The binder in this example, an antibody Fv, covers a stretch of β-strands and neighboring loops on a PilZ domain-containing protein from Acidobacteriota. This surface mixes exposed aliphatic side chains with small polar residues and a cluster of charges. All structures and binding outcomes here are predicted from models of the complex, and none is measured.

Target sequence: MEQRAQRRTKAMIPVRLSGTDARGEIFEETLEAQDVSRRGLSVLTRRDLAVSSTISIVIPGRGRFQPGQGPSDFLVDATVVRVEKSGDLNRIALRFVGATLATYSAETV

Starting Fv: VH: QVQLVQSGAEVKKPGASVKLSCKASGYTFTIYLMHWVRQAPGQSLEWLGWILPHSRIKQYSQKFQDRVTITRDTSARTSYMELSSLRSGDTAVYFCARHDLSSTELEFKYWGKGTLVTVSS VL: DIQMTQSPDSLAVSLGERATINCKSSQSLFSSYTQKNVLAWYQQKPGQPPKVLIYWASTRASGVPDRFSASGSGTDFTLTISSLQAADVAVYYCHQIYLATTTFGQGTKVEIK

The predicted pose of the binder on its target:
């Protein structure tokens, strides 16, 4: 149980998603990232998002560090690349467009 | 605090284009939607479109989609609206408005004072 | 797109009396995700931009007097001014922000009788 690689010591990363869902509703939703990498992340949501649609993502405090200012927010567009239904939830896989998250390997703090 | 400062009045001939500006201050420009809304004299409010300034995400009104272009310059904290192929029916006051999508408020609380565009021959 | 229809187009009310404005949408504005009716009411005076009065169909915006109230759900919404004052002479708009393609009602002009 005390295996460092198996313990849930990973901090859950809040991410803010904004855009238009598959029903055409405009939305903003703050979710916990399930996986995070340099090139993308996944989330669980009740919302139905369309594959290939573009979603705006903000990850607070995970942007580039600037001397004298500290870390900014990570702001990026992402493409919905996969939607996997599980009951009332959807697991949404999102690929970042035009930027990468420089300080992360998946699910670390 | 939050301010939306719009460019000055414009007089245009039919067939021309106009590009209006809306400079934002007092908040983080990049993460709030910016809408453009117009109002002809004595008429109703008419929505033109919105942009999310940090992203490529935009939405245009179906009525105006062939003639309207909404852009921004994030370093200048300014949104632009360009309307082409102007006609007399485009004479109106053009407003910009900030849209907060947060769970606490979902309305256009902050508006520019508007820019009068007059289209006359 | 969602059509928003207000009634009446104009309304004359004596000072201190109640003014009632109705708004109907062509489809429900209730979001099952947020559990909110995504409709706002605005007041607009000549030469000014609109001022928000109500959001979430019934929530009074900060600084708006208690005489303004609103109710409704789904497709039918009402704005009420319980005791009309001279300062309330304006045009009032309902506004759906449920869809990304947002729309305004045609407006209701409120005047003193």
């Amino acid at each position: 149980m005390e295996q460092r690689a198996q313990r849930r010591t990973k901090a859950m990363i809040p991410v803010r998603l904004s855009g238009t869902d598959a029903r055409g509703e405009i939305f903003e939703e703050t979710l916990e990232a399930q996986d995070v990498s340099r090139r993308g992340l996944s989330v669980l949501t009740r919302r139905d998002l369309a594959v290939s649609s573009t979603i705006s993502i903000v990850i607070p405090g995970r942007g580039r560090f600037q001397p004298g200012q500290g870390p900014s927010d990570f702001l990026v567009d992402a493409t919905v690349v996969r939607v996997e239904k599980s009951g009332d939830l959807n697991r949404i896989a999102l690929r970042f467009v035009g930027a990468t998250l420089a300080t992360y390997s998946a699910e670390t703090v | 605090q939050v301010q939306l400062v719009q460019s000055g009045a414009e007089v245009k001939k039919p067939g021309a284009s106009v590009k209006l500006s809306c400079k934002a201050s007092g908040y983080t420009f990049t993460i709030y939607l910016m809408h453009w809304v117009r109002q002809a004299p004595g008429q109703s409010l008419e929505w033109l479109g919105w942009i999310l300034p940090h992203s490529r995400i935009k939405q245009y009104s179906q009525k105006f989609q062939d003639r309207v272009t909404i852009t921004r310059d994030t370093s200048a904290r300014t949104s632009y609206m360009e309307l082409s192929s102007l006609r007399s029916g485009d004479t109106a006051v053009y407003f910009c408005a900030r849209h907060d999508l947060s769970s606490t408020e979902l309305e256009f609380k902050y508006w520019g004072k508007g820019t009068l565009v007059t289209v006359s021959s | 797109d969602i059509q928003m229809t207000q009634s009446p187009d104009s309304l004359a009310v004596s000072l201190g009396e109640r003014a009632t404005i109705n708004c109907k949408s062509s489809q429900s504005l209730f979001s099952s995700y947020t559990q909110k009716n995504v409709l706002a009411w605005y007041q607009q005076k000549p030469g000014q931009p609109p001022k928000v009065l109500i959001y979430w169909a019934s929530t009074r915006a900060s600084g708006v007097p208690d005489r303004f109230s609103a109710s409704g759900s789904g497709t039918d919404f009402t704005l009420t001014i319980s005791s009309l004052q001279a300062a309330d002479v304006a045009v009032y708009y309902c506004h759906q922000i449920y869809l990304a393609t947002t729309t305004f009602g045609q407006g209701t002009k409120v005047e003193i009788k």

Numbering is sequential along each chain. Binder residues and substitutions are labeled VH or VL, and unlabeled residues belong to the target. Each variant is compared with the parent sequence, the best design up to that point.

The first variant is VH S55R/L101F with VL Y33N/L99I. VH S55 grazes D77, VH L101 rests on I26 and E28, and VL L99 lies against G24. VL Y33 packs among R23, E25, R46 and R47, hydrogen bonding to R23 and R46. The set is expected to hurt greatly, and no reliable complex emerges. Losing the well-connected tyrosine ring is one possible cause.

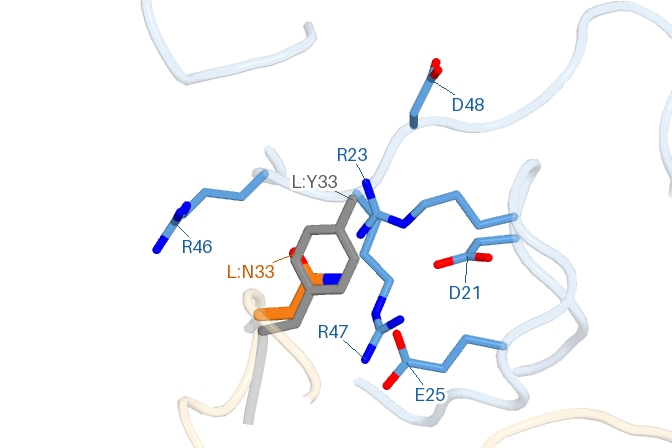
VL Y33N beside target R23, E25, R46 and R47, with the old side chain gray, the new one orange and target residues blue. These views use one predicted model apiece and draw its polar contacts as dashes; the description keeps to bonds found in a majority of the models.

Next, VH I31L/I57L joins VL S31Y/L99S. VH I31 skims V58 and L75, VH I57 covers T54 through S56, VL S31 hydrogen bonds to E25, and VL L99 meets G24. These substitutions are expected to hurt badly. The binder's position becomes uncertain, so contacts cannot identify the cause.

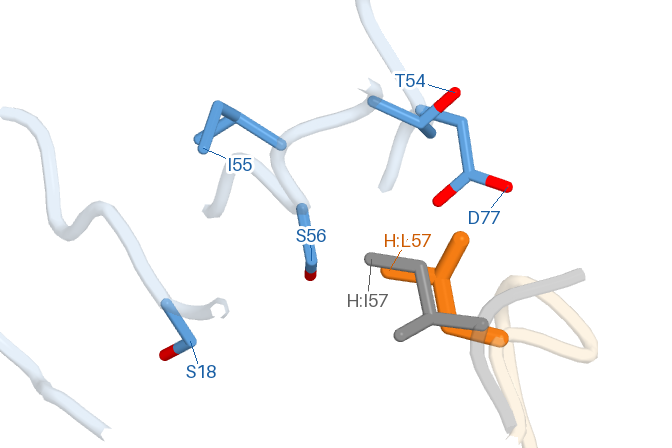
VH I57L, laid onto the earlier design's pose, near target T54, I55 and S56.

VH L101I with VL Y98L alters the leucine on I26 and E28 and a tyrosine that packs against and hydrogen bonds to E25. The pair is expected to help and becomes the parent sequence. VH I101 keeps the same partners. VL L98 still packs on E25 and gains a backbone-to-backbone hydrogen bond with I26, while VL L99 now reaches E25. The smaller side chain may let CDR-L3 settle closer to the strand.

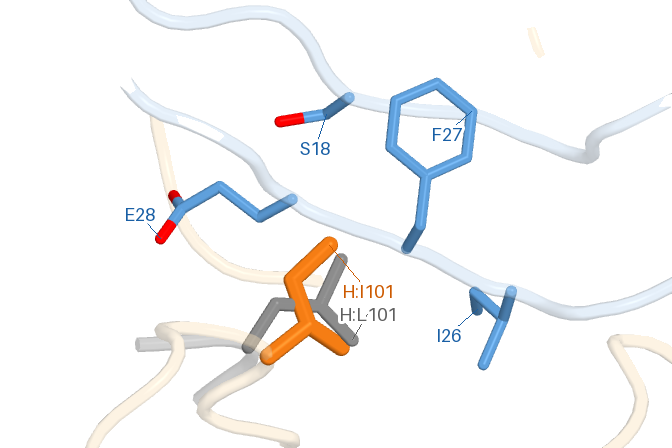
VH L101I near target I26 and E28.

In VH W50Y with VL S32W, the outgoing tryptophan lies on I26 and the outgoing serine hydrogen bonds to R23. This is expected to hurt severely. VH Y50 still meets I26, but VL W32 gives up the bond and only brushes R46. VL Y33 also loses its backbone bond to R46, suggesting that the bulky indole disturbs CDR-L1.

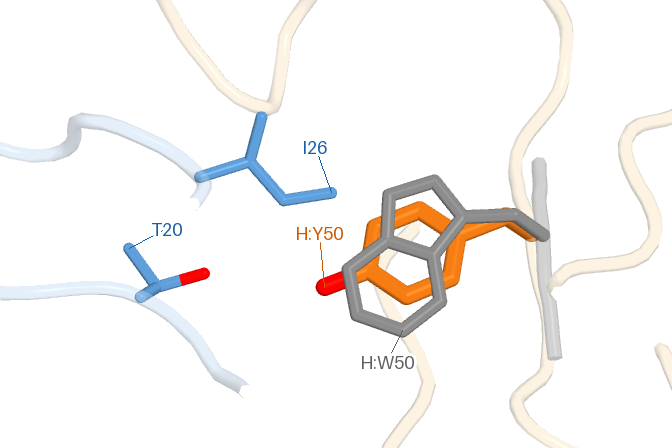
VH W50Y near target T20 and I26.

VH S102N with VL L98F changes a serine that makes a backbone hydrogen bond to E28 and the leucine bonded to the I26 backbone. The variant is expected to hurt. Both bonds disappear, although VL F98 still packs on E25, so the loops may fit this strand less closely.

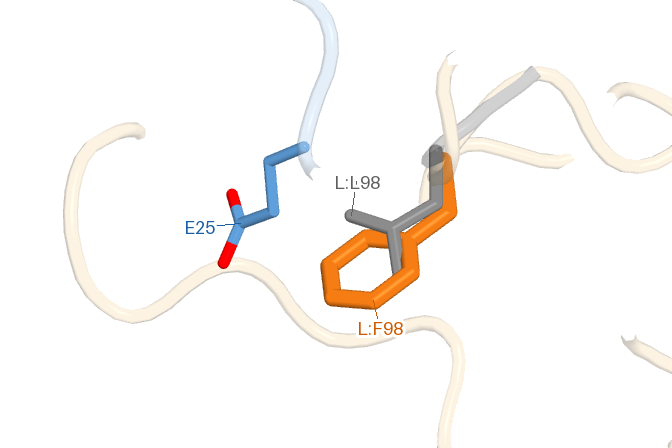
VL L98F beside target E25.

VH L52 lightly touches S18 and S56, and VL S31 bonds to E25. Substituting them, as VH L52F and VL S31G, is expected to hurt a great deal. The phenylalanine packs against both target serines, but the glycine makes no lasting contact, and VL Y33 loses its bond to R23 and its packing on E25. The VL S31 hydroxyl probably helps position the loop.

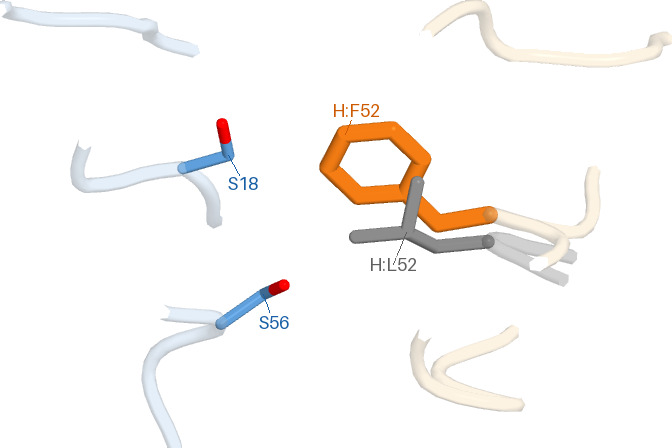
VH L52F near target S18 and S56.

VL S32G/A100L replaces the serine bonded to R23 and an alanine that sits on T20 and pairs backbones with G24. The substitutions are expected to hurt greatly, leaving no dependable model of the complex. Glycine lacks the hydroxyl, and leucine may be too large where the backbones meet.

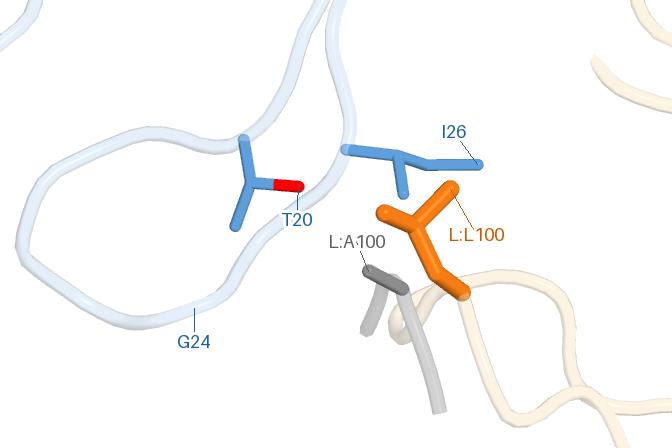
VL A100L near target T20, G24 and I26.

VH I101D with VL L98K puts charges in place of the isoleucine on I26 and E28 and the leucine against E25 and I26. Little change is expected, and the parent sequence stays. VH D101 loses steady contact, while VH S103 picks up E28. VL K98 packs on E25 without the I26 backbone bond. The contacts do not explain why these losses are tolerated.

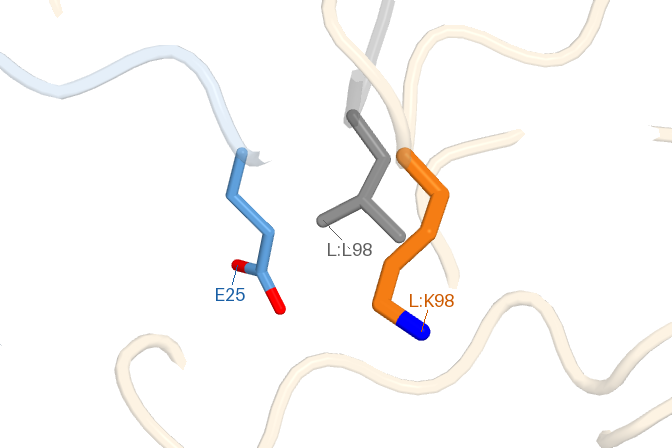
VL L98K beside target E25.

In VH H54F with VL I97L, the histidine hydrogen bonds to S56 and packs on S56 and L75, while the isoleucine scarcely reaches I26. This variant is expected to help and is carried forward. VH F54 spreads across S56, V58, L75 and V76, and VH S55 takes over bonding to S56. VL L97 remains peripheral, so the likelier source of the gain is a nonpolar ring covering a largely hydrophobic patch.

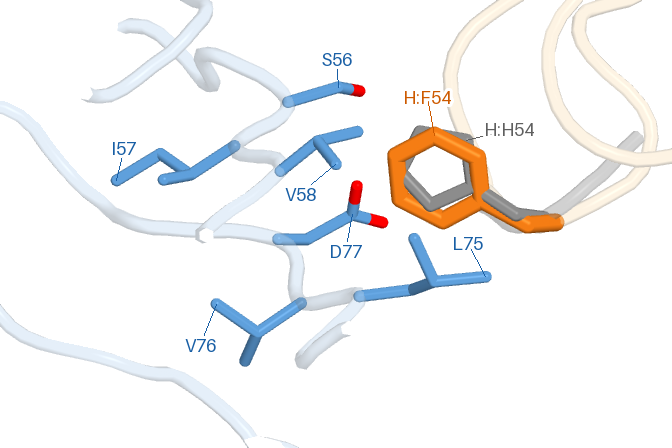
VH H54F near target S56, V58, L75 and V76.

Another variant combines VH L52S/R56H/I101Y with VL Y33W. VH L52 grazes S18 and S56, VH R56 bonds to T54 and D77, and VH I101 lies on I26 and E28. VL Y33 sits among the arginines and now also bonds to the D48 backbone. Together the changes are expected to hurt badly. No trustworthy placement results, though the larger rings could plausibly crowd their sites.

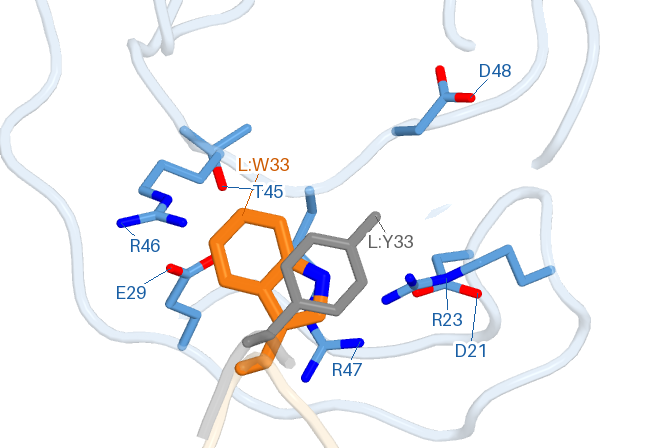
VL Y33W near target R23, R46, R47 and D48.

VH I31V with VL Y33M shortens an isoleucine now resting on R16 and replaces that same tyrosine. The pair is expected to hurt. VH V31 only skims L75. VL M33 keeps packing on R46 and R47 but makes none of the tyrosine's hydrogen bonds, suggesting that hydrophobic bulk alone is insufficient at this charged site.

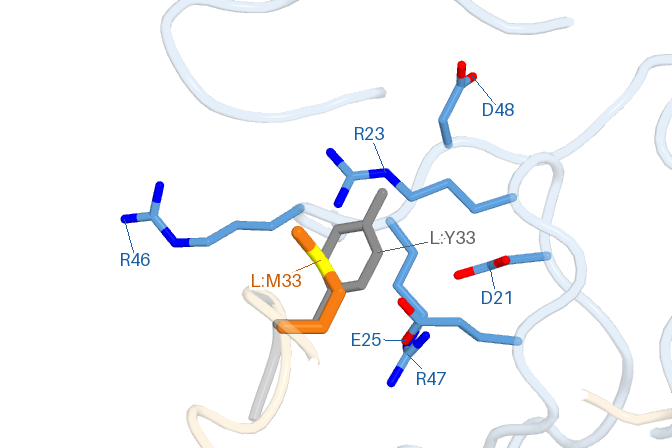
VL Y33M near target R23, E25, R46, R47 and D48.

VH T30V/F54Y alters a threonine at the edge of L75 and the phenylalanine spanning S56, V58, L75 and V76. It is expected to hurt. VH V30 has no steady partner, and VH Y54 no longer reaches V76. The added hydroxyl may shift the ring on its patch.

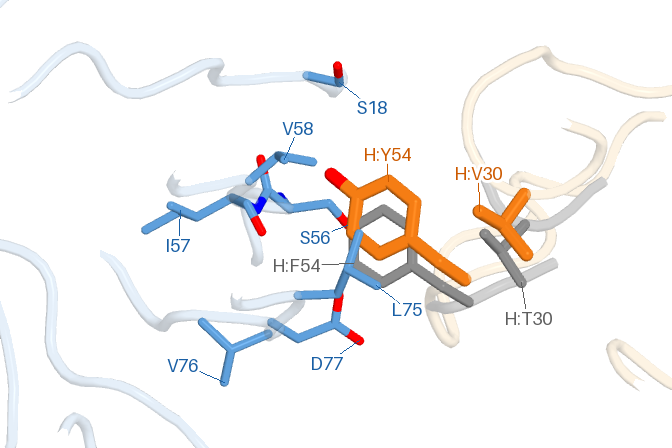
VH F54Y and VH T30V, with target S56, V58, L75 and V76.

Now consider VH R56I/I57L/I101L with VL L97I. VH R56 bonds to T54 and, through a backbone hydrogen bond, to D77. VH I57 packs on T54, VH I101 on I26 and E28, and VL L97 just reaches I26. The combination is expected to help, giving a new parent sequence. VH I56 packs on T54 and keeps the D77 bond, while VH L57 covers both T54 and S56. The other substitutions restore starting residues without changing partners, so improved CDR-H2 packing is the likely explanation.

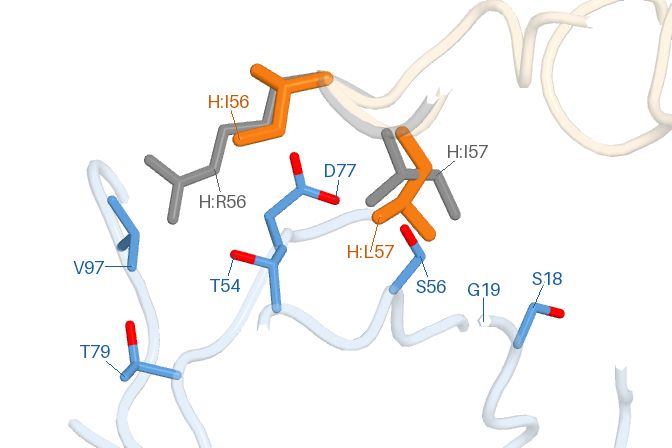
VH I57L and VH R56I near target T54, S56 and D77.

VH I56R/S102H with VL Y33R/L99I replaces the isoleucine on T54, a serine grazing E28, the tyrosine bonded to R23, R46 and D48, and the leucine on G24 and E25. This is expected to hurt severely. VH H102 gains contacts with R16 and E28, and VL R33 forms a salt bridge with D48. However, VL R33 also lies close to R23, which loses its bond to VL S32. Repulsion between the arginines may outweigh the gains.

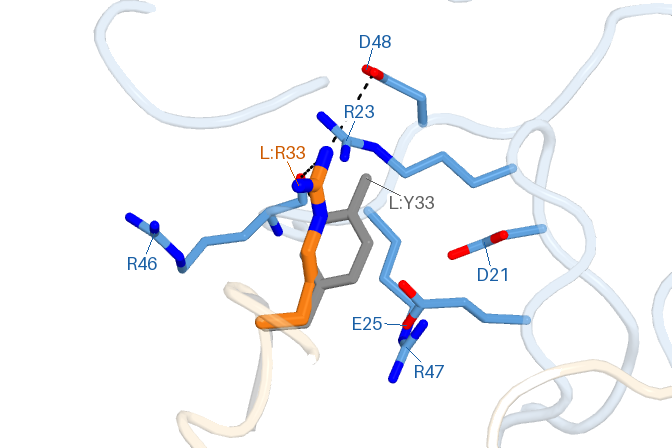
VL Y33R near target R23, R46, R47 and D48.

In VH L33F/W50F/F54Y with VL S31I, the substitutions affect two residues on I26, the ring on the V58 and L75 patch, and the serine bonded to E25. They are expected to hurt greatly. Both new phenylalanines touch I26, but VH Y54 again misses V76. VL I31 cannot bond to E25, and VL S32 and VL Y33 both release R23. As with glycine at VL 31, the loop's polar network seems to loosen.

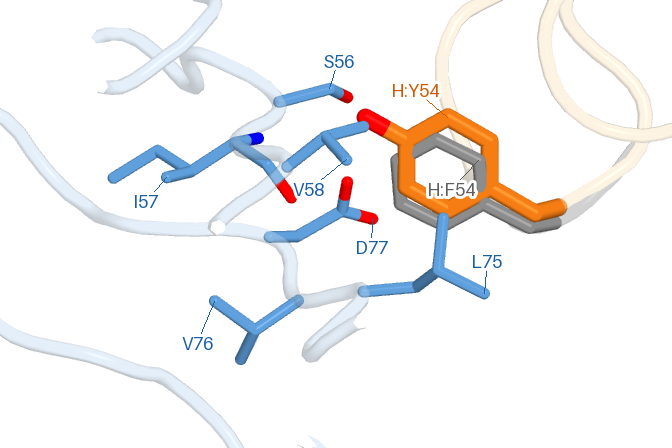
VH F54Y near target S56, I57, V58, L75 and V76.

VH F54H/I56R with VL V38K/L98Y changes that same ring, the isoleucine on T54, a valine with no regular target contact, and the leucine on E25. The variant is expected to hurt. VH H54 loses V58 and V76, and VH R56 no longer packs on T54, although VL Y98 keeps the I26 backbone bond. VL K38 forms a salt bridge with E25 but sits near the like charge of R47. Reduced nonpolar packing probably contributes.

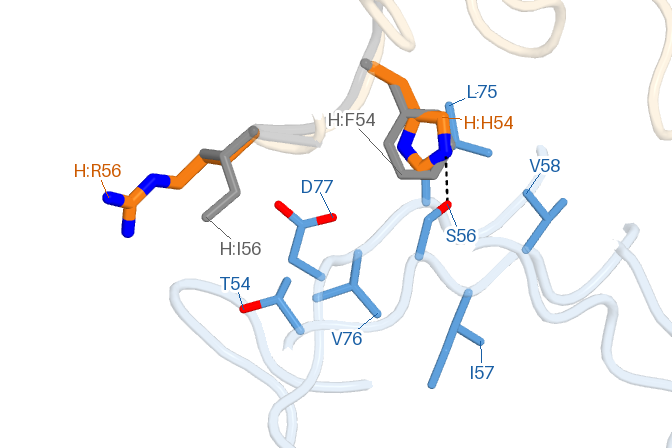
VH F54H and VH I56R near target T54, S56, V58, L75 and D77.

The best design overall therefore differs from the start by VH H54F/R56I/I57L and VL Y98L. Its modeled interface is confident, and it is predicted to bind far better than the starting Fv.

Final Fv: VH: QVQLVQSGAEVKKPGASVKLSCKASGYTFTIYLMHWVRQAPGQSLEWLGWILPFSILKQYSQKFQDRVTITRDTSARTSYMELSSLRSGDTAVYFCARHDLSSTELEFKYWGKGTLVTVSS VL: DIQMTQSPDSLAVSLGERATINCKSSQSLFSSYTQKNVLAWYQQKPGQPPKVLIYWASTRASGVPDRFSASGSGTDFTLTISSLQAADVAVYYCHQILLATTTFGQGTKVEIK

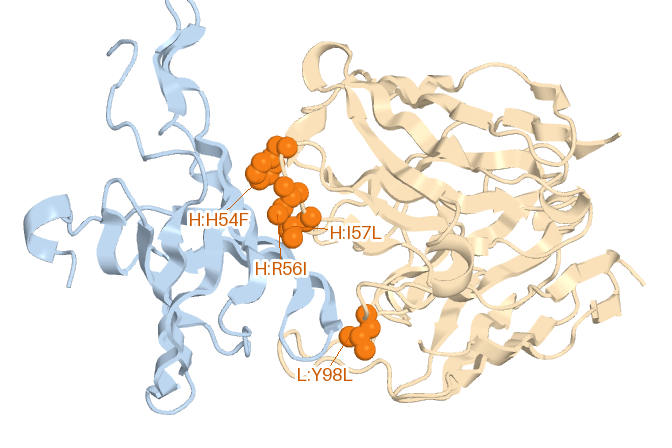
The whole final complex, with the target pale blue, the binder pale orange and side chains that differ from the start as orange spheres.

No substitution is tested alone, so the preferences at individual positions remain inferences. The predictions favor nonpolar coverage of the strands: phenylalanine at VH 54 over V58, L75 and V76, and aliphatic side chains at VH 56 and VH 57 along T54 and S56. VH L33, VH W50 and VH L101 surround I26, though VH 101 appears more tolerant. In CDR-L3, leucine at VL 98 and a small alanine at VL 100 accompany backbone pairing with I26 and G24.

At the charged end, the predictions favor neutral hydroxyl groups: VL S31 for E25, VL S32 for R23, and VL Y33, whose ring also packs among R23, R46 and R47. They argue against removing these hydroxyls, placing positive charge beside the target's arginines, enlarging VL 32 or VL 100, or making the VH 54 ring more polar.